Designing a minibinder against Deinococcus thioredoxin

The target is thioredoxin from Deinococcus.

Target sequence: MNMHRLNDITFAAGVAEGYTLVDFWAPWCAPCRLIGPVLEELAREYQGRISVAKLNVDESAATALRYRAMSLPTLILFKDGEPVRTTVGAQPKRNLKAMLDSELAQDAD

Starting minibinder: SAEERRAFREFLEELRNSSSPEDRELRRELIRMARDPKQRMFAFFVARFMIRGPNPAKIAEIFREMLQLDLSPDEAKVLRLALSHAERKAAAAQ

Structure prediction before any mutation:
């Protein structure tokens, strides 16, 4: 399953409802390629609970600047259009899962 | 990262080779920002986009959108200078 691709035009609608984990990346960013498979795993494991999307900062620089995703990779978890968690740099899957699970647990309350 | 520093140097060299007074000012401002840890990533971001981004006309369009964001005075100044640079490149390509 391919992750959804967002850009400056589609971003607001793409994160407006529910949880969306957005990968801010660029083709020149080698660590960005290392986390791609991890994000595909998370997209499958969290299907129906968290959407996973990506945004190429070279093509959508206004959105990247709006959220200050200027060091790559940056992952931002949105809840109903608002950023609620941010990580910078490649993270182990375990850390990303812990972050997602923590947010989902808060929402269940 | 090494790529961010490389793109930054490439853009500074492009500006150094320009005869435009605005490009000399832009270069000076970018160097100043890069020395400040709080502003360095913004300077790298602008330079990367200018060197690795789409064509100059599209870059100018995107910078006009960026100027609508909540920016510091230093950030706004650099973006206006960078927009002027992109507009001149776009005009020269026609």
């Amino acid at each position: 399953m391919n992750m959804h691709r967002l850009n400056d035009i589609t971003f607001a609608a793409g994160v407006a409802e529910g949880y969306t984990l957005v990968d801010f990346w660029a083709p020149w960013c080698a660590p960005c390629r290392l986390i791609g498979p991890v994000l595909e795993e998370l997209a499958r494991e969290y299907q129906g609970r968290i959407s996973v999307a990506k945004l190429n900062v070279d093509e959508s620089a206004a959105t990247a600047l709006r959220y200050r995703a200027m060091s790559l990779p940056t992952l931002i978890l949105f809840k109903d259009g608002e950023p609620v968690r941010t990580t910078v740099g490649a993270q182990p899957k375990r850390n990303l899962k812990a972050m997602l699970d923590s947010e989902l647990a808060q929402d269940a309350d | 990262s090494a790529e961010e520093r490389r793109a930054f140097r490439e853009f500074l060299e492009e500006l150094r080779n320009s005869s435009s007074p605005e490009d000399r000012e832009l270069r000076r401002e970018l160097i100043r920002m890069a020395r400040d840890p709080k502003q360095r990533m913004f300077a790298f971001f602008v330079a990367r986009f200018m060197i690795r981004g789409p064509n100059p006309a599209k870059i100018a369009e995107i910078f006009r959108e960026m100027l609508q964001l909540d920016l510091s005075p230093d950030e706004a100044k650099v973006l206006r200078l960078a927009l002027s640079h992109a507009e001149r490149k776009a005009a020269a390509a026609q």

Every structure and every effect on binding described here is computed by a predictive model, not measured.

1. What happens when the binder takes serine in place of Glu4, tryptophan in place of Phe49 and tyrosine in place of Glu75? Predicted affinity is far lower, and the starting design remains the current lead. The original residues meet the target's Trp28, Ala61 and Arg68 respectively, the last through a salt bridge. The mutant has no reliable docking, and the loss cannot be assigned to any one mutation.

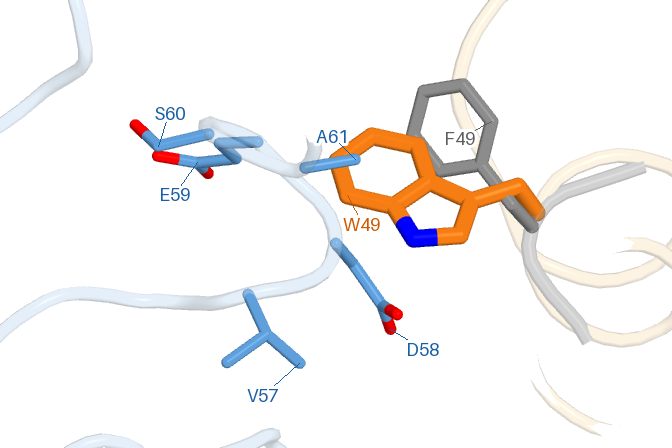
Tryptophan in place of Phe49, overlaid on the earlier pose near target Asp58 and Ala61, with the old side chain gray, the new one orange and target residues blue. The close-ups each come from a single predicted structure, whose polar contacts are dashed; the discussion ignores those that don't recur across predictions.

2. Can isoleucine stand in place of Phe45 on the binder's third helix? This design is expected to be a much weaker binder. The phenylalanine covers a hydrophobic patch formed by the target's Ala61, Ala64, Leu65 and Met70, whereas the mutant finds no convincing pose. A shorter, branched side chain probably cannot span the same surface.

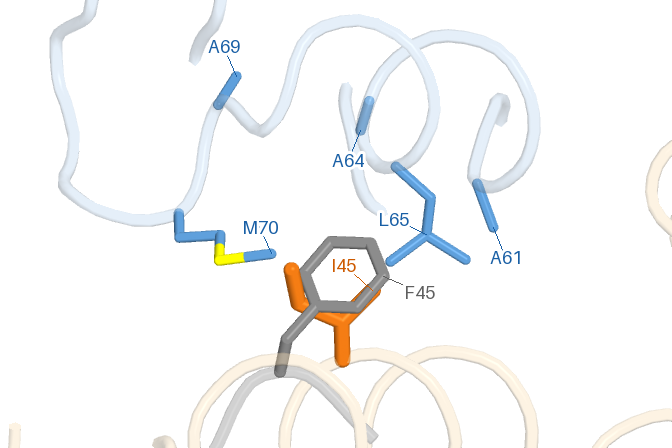
Isoleucine in place of Phe45, with target Ala61, Ala64, Leu65 and Met70.

3. What about glutamate in place of Asp70, in a binder loop? The design is superior by the score and becomes the current lead. Both residues make a backbone hydrogen bond to the target's Arg68, so the contacts leave the gain unexplained.

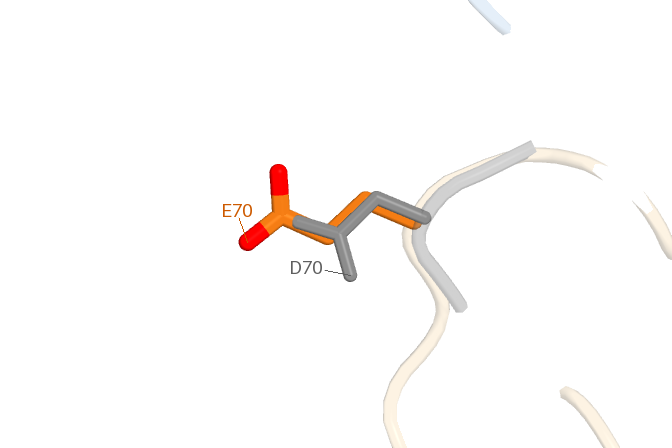
Glutamate in place of Asp70, with no target residue close enough to draw.

4. How does the lead fare with alanine in place of Glu75, on its fifth helix? The mutation is predicted to be strongly deleterious. Alanine cannot form the salt bridge to the target's Arg68, and the model no longer places the binder with confidence. That charge pair may anchor this edge of the interface.

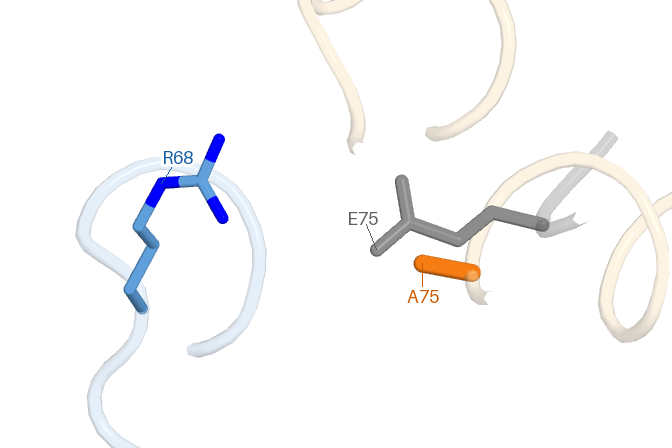
Alanine in place of Glu75, with target Arg68.

5. What follows from lysine in place of the binder's Glu70? The mutation is predicted to be roughly neutral, and glutamate stays. The hydrogen bond to the target's Arg68 survives the charge reversal, as one made through the backbone can. Side-chain charge seems to matter little here.

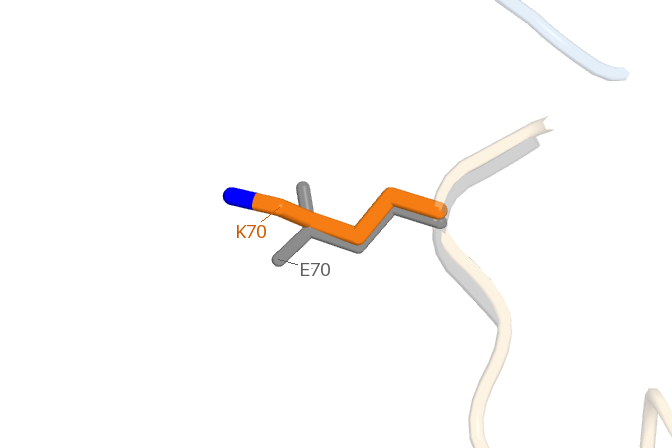
Lysine in place of Glu70, with no target residue near enough to show.

6. Would asparagine serve in place of the binder's Glu75? Predicted affinity is much lower. Asparagine is polar but shorter and uncharged, so it cannot reproduce the salt bridge with the target's Arg68, and no dependable pose emerges. Polarity alone appears insufficient.

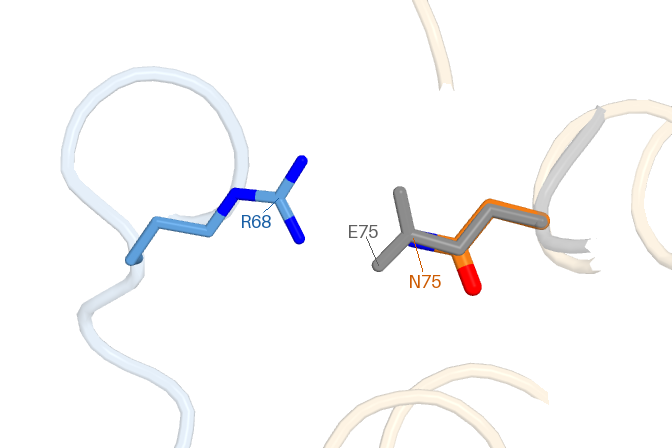
Asparagine in place of Glu75, laid onto the earlier pose beside target Arg68.

7. What if the third helix carries glutamate in place of Met41, glutamine in place of Arg48 and tyrosine in place of Phe49? This design is expected to be a stronger binder, and it takes over as the current lead with all three mutations. Glu41 keeps methionine's contact with the target's Met70 and also reaches Ser71. Gln48 still lies against the target's Trp28 but gives up arginine's salt bridge to Asp58. Tyr49 leaves the target's Ala61 for Trp28 and Asp58, hydrogen bonding to the latter. The binder also shifts, so that its Glu4 trades the target's Trp28 for a hydrogen bond to Ser71, and its Ile62 meets the target's Asp58. No single mutation can be credited.

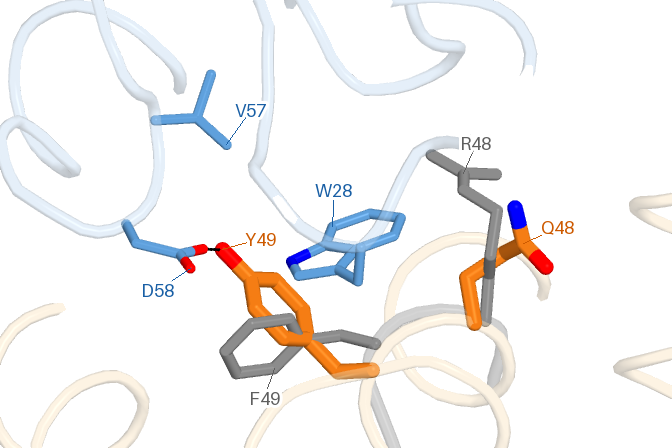
Tyrosine in place of Phe49 and glutamine in place of Arg48, with the old binder laid onto the new pose near target Trp28, Val57 and Asp58.

8. How do serine in place of Glu41, isoleucine in place of Arg52 and tyrosine in place of Ile62 affect the binder? The result is far inferior by the score, with no trustworthy pose. In the lead, Glu41 touches the target's Met70 and Ser71, Arg52 rests on its Trp28, and Ile62 on its Asp58. Lost reach at the first two positions or crowding at the third could be responsible.

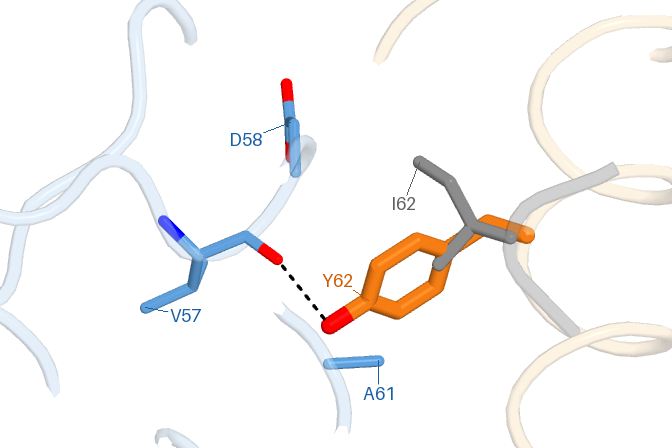
Tyrosine in place of Ile62, with target Val57, Asp58 and Ala61.

9. And what of a binder with arginine in place of Gln48, serine in place of Ile62 and proline in place of Leu69? Predicted affinity is far lower, so none is kept. The pose moves, and Arg48 regains its salt bridge to the target's Asp58, while Ser62 leaves that residue and only grazes the target's Asp8 and Ala62. Pro69 makes no lasting contact, where leucine lay against the target's Ala62 and Leu65. Losing that hydrophobic packing is a plausible cause, though this design does not isolate it.

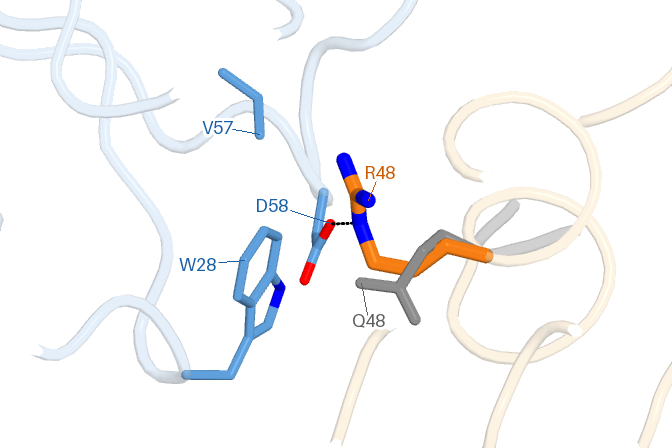
Arginine in place of Gln48, with the old binder laid onto the new pose near target Trp28, Val57 and Asp58.

10. What does glycine do in place of the binder's Glu75? It is predicted to be deleterious. The salt bridge to the target's Arg68 disappears with nothing to replace it, and the binder's Glu41 loses contact with the target's Ser71. The drop is smaller than with alanine or asparagine, though those were made in an earlier lead, and all three point to the value of the acid.

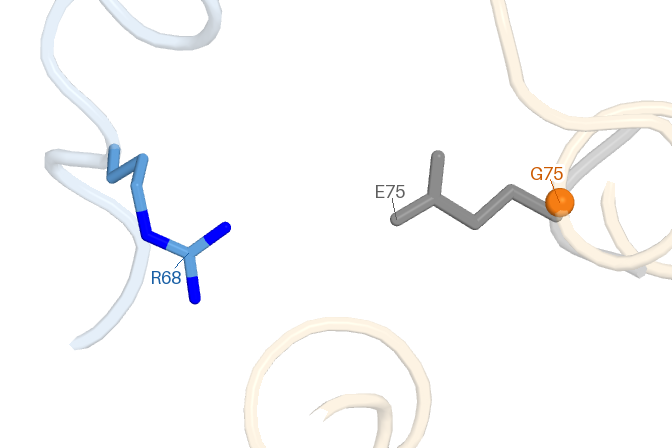
Glycine in place of Glu75, with target Arg68.

11. How does methionine compare in place of Glu4, on the binder's first helix? The design is inferior by the score. Methionine touches the target's Ser71 but loses glutamate's hydrogen bond to it. The binder's Glu41 picks up a bond to that serine, apparently without making up for the change.

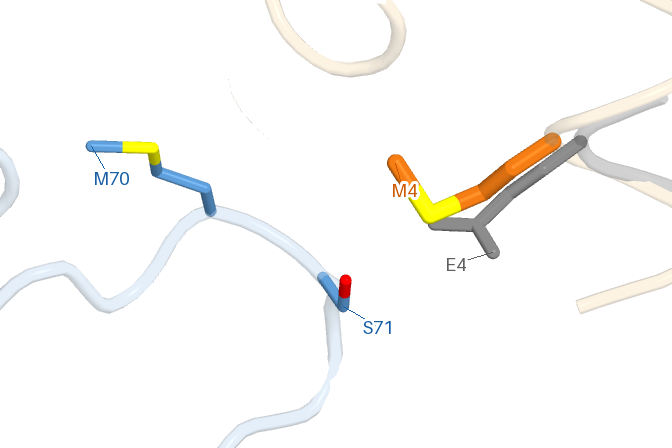
Methionine in place of Glu4, with target Met70 and Ser71.

12. Does methionine work in place of the binder's Tyr49? This design is expected to be a far weaker binder. Contact with the target's Trp28 persists, but both the packing and the hydrogen bond with its Asp58 are gone. A flexible, nonpolar chain seems a poor substitute for a rigid ring tipped with a hydroxyl.

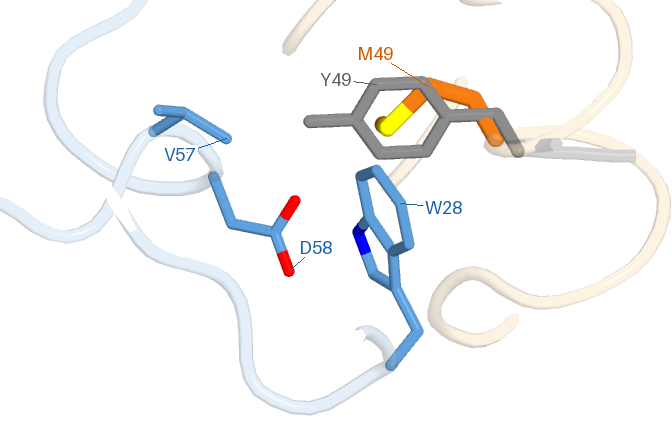
Methionine in place of Tyr49, with target Trp28, Val57 and Asp58.

13. What happens with serine in place of Ile62 alone, on the binder's fourth helix? Predicted affinity is much higher, and this design becomes the current lead. Isoleucine lay against the target's Asp58, whereas serine only brushes its Ala61. The gains come elsewhere: the binder's Glu41 hydrogen bonds to the target's Ser71, and its Phe42 meets the target's Leu65. The binder's Tyr49 leaves Trp28 and moves its hydrogen bond to the backbone of the target's Asp58. Removing a bulky hydrophobic group from beside an acid may let the surfaces settle together. The loss in design 9 therefore probably came from the mutations accompanying this one.

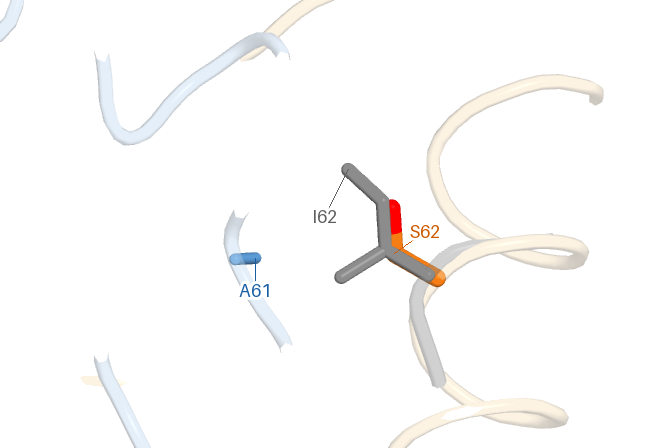
Serine in place of Ile62, with the old binder laid onto the new pose near target Ala61.

14. What changes with phenylalanine in place of the binder's Tyr49? The mutation is predicted to be deleterious. The ring still rests on the target's Ala61, but without a hydroxyl it loses the bond to the backbone of Asp58. The binder's Lys58 also loses its hydrogen bond to the backbone of the target's Glu59. Together with design 12, this suggests that the hydroxyl helps secure this target loop.

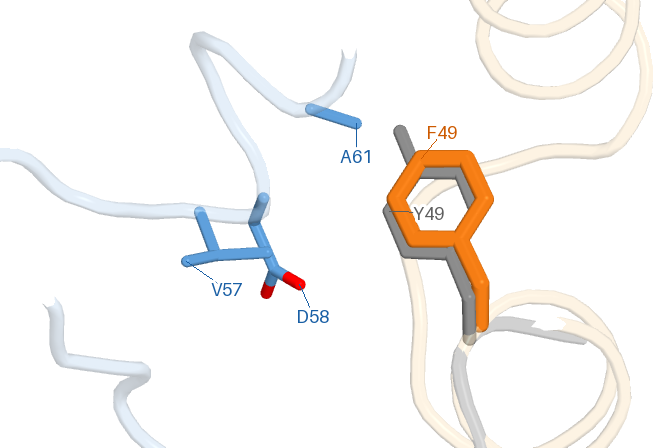
Phenylalanine in place of Tyr49, with target Val57, Asp58 and Ala61.

15. How is tyrosine received in place of Pro54, in a binder loop? The design is far inferior by the score. Proline sits against the target's Asp58, which tyrosine scarcely reaches. The binder's Tyr49 and Lys58 both lose their hydrogen bonds to the target backbone, and its Phe45 slides from the target's Val57 to Ala61 and Leu65. The compact, rigid proline may hold the loop in a shape that supports those bonds.

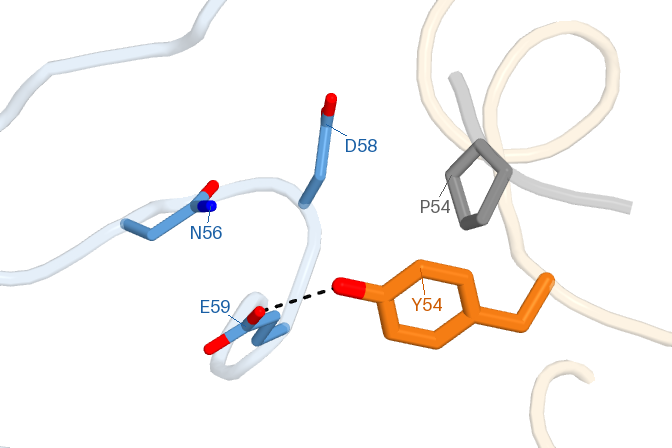
Tyrosine in place of Pro54, with target Asn56, Asp58 and Glu59.

16. What comes of tyrosine in place of Glu41, glycine in place of Ser62 and lysine in place of Glu75? The binder is expected to be much weaker, and its placement becomes uncertain. Glu41's hydrogen bonds to the target's Ser71 are removed, glycine may loosen the fourth helix, and lysine brings a positive charge toward the target's Arg68. Earlier results make the loss of Glu75 a likely contributor, but the shares are unknown.

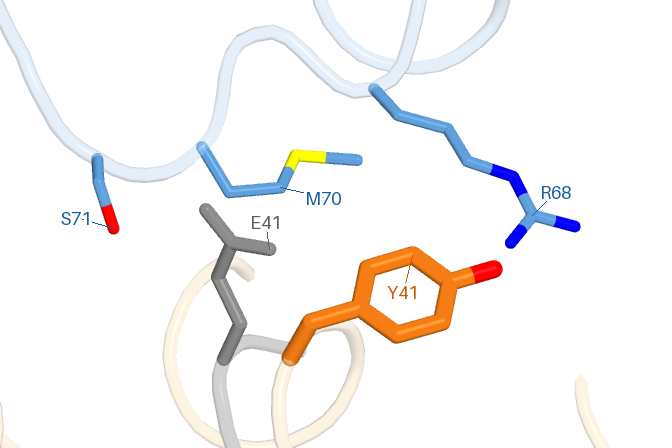
Tyrosine in place of Glu41, with target Arg68, Met70 and Ser71.

17. How does the binder do with tyrosine in place of Glu4, aspartate in place of Glu41 and lysine in place of Glu65? Predicted affinity is lower, and the lead is unchanged. Where Glu4 hardly met the target, Tyr4 contacts its Trp28 and Ser71 and hydrogen bonds to the backbone of Met70 and Leu72. Lys65 removes a like-charge pairing with the target's Asp8 and touches its Ala62. However, the shorter Asp41 keeps a hydrogen bond to the target's Ser71 but loses the one to its backbone, and the binder's Lys58 lets go of the target's Glu59. These losses may outweigh the new contacts, though the mutations cannot be judged separately.

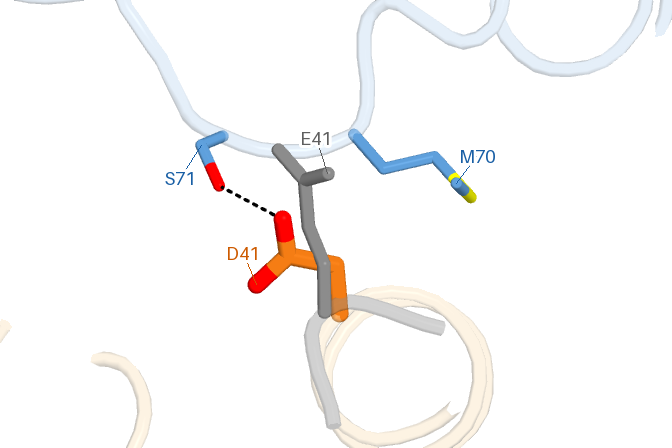
Aspartate in place of Glu41, with target Met70 and Ser71.

The best is design 13, which is far superior to the start by the score and has a confidently predicted interface. It carries Glu41, Gln48, Tyr49, Ser62 and Glu70.

Final sequence: SAEERRAFREFLEELRNSSSPEDRELRRELIRMARDPKQREFAFFVAQYMIRGPNPAKIAESFREMLQLELSPDEAKVLRLALSHAERKAAAAQ

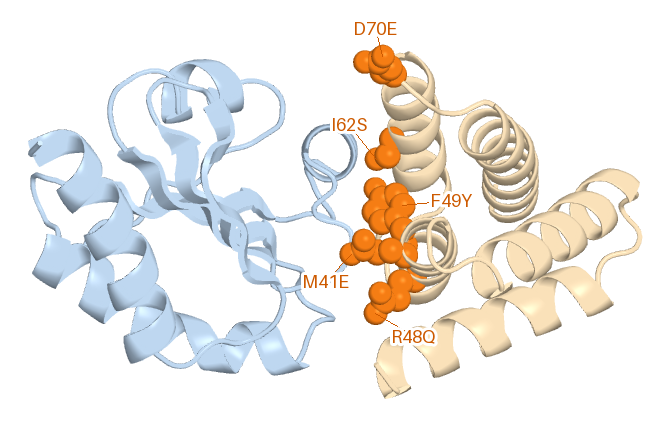
The final complex, with the target pale blue, the binder pale orange and the side chains that differ from the start as orange spheres.

The predictions favor a hydrophobic core flanked by well-placed polar contacts. The binder's Phe42, Phe45, Met66 and Leu69 cover the target surface around Val57, Ala61, Leu65 and Met70, with an aromatic ring preferred over isoleucine at position 45. On one side, binder position 75 calls for an acid to pair with the target's Arg68, and Glu41 hydrogen bonds to the target's Ser71, although its own contribution is never isolated. On the other, the target's Asp58 and Glu59 are best met by the binder's Tyr49, Pro54 and Lys58, while its Gln48 and Arg52 rest on the target's Trp28. Binder position 62 does better with a small serine than with isoleucine, and position 70, which bonds through its backbone, accepts glutamate or lysine. The predictions argue against removing the charge at binder position 75, dropping the hydroxyl at 49, or replacing the proline at 54 with a bulky ring.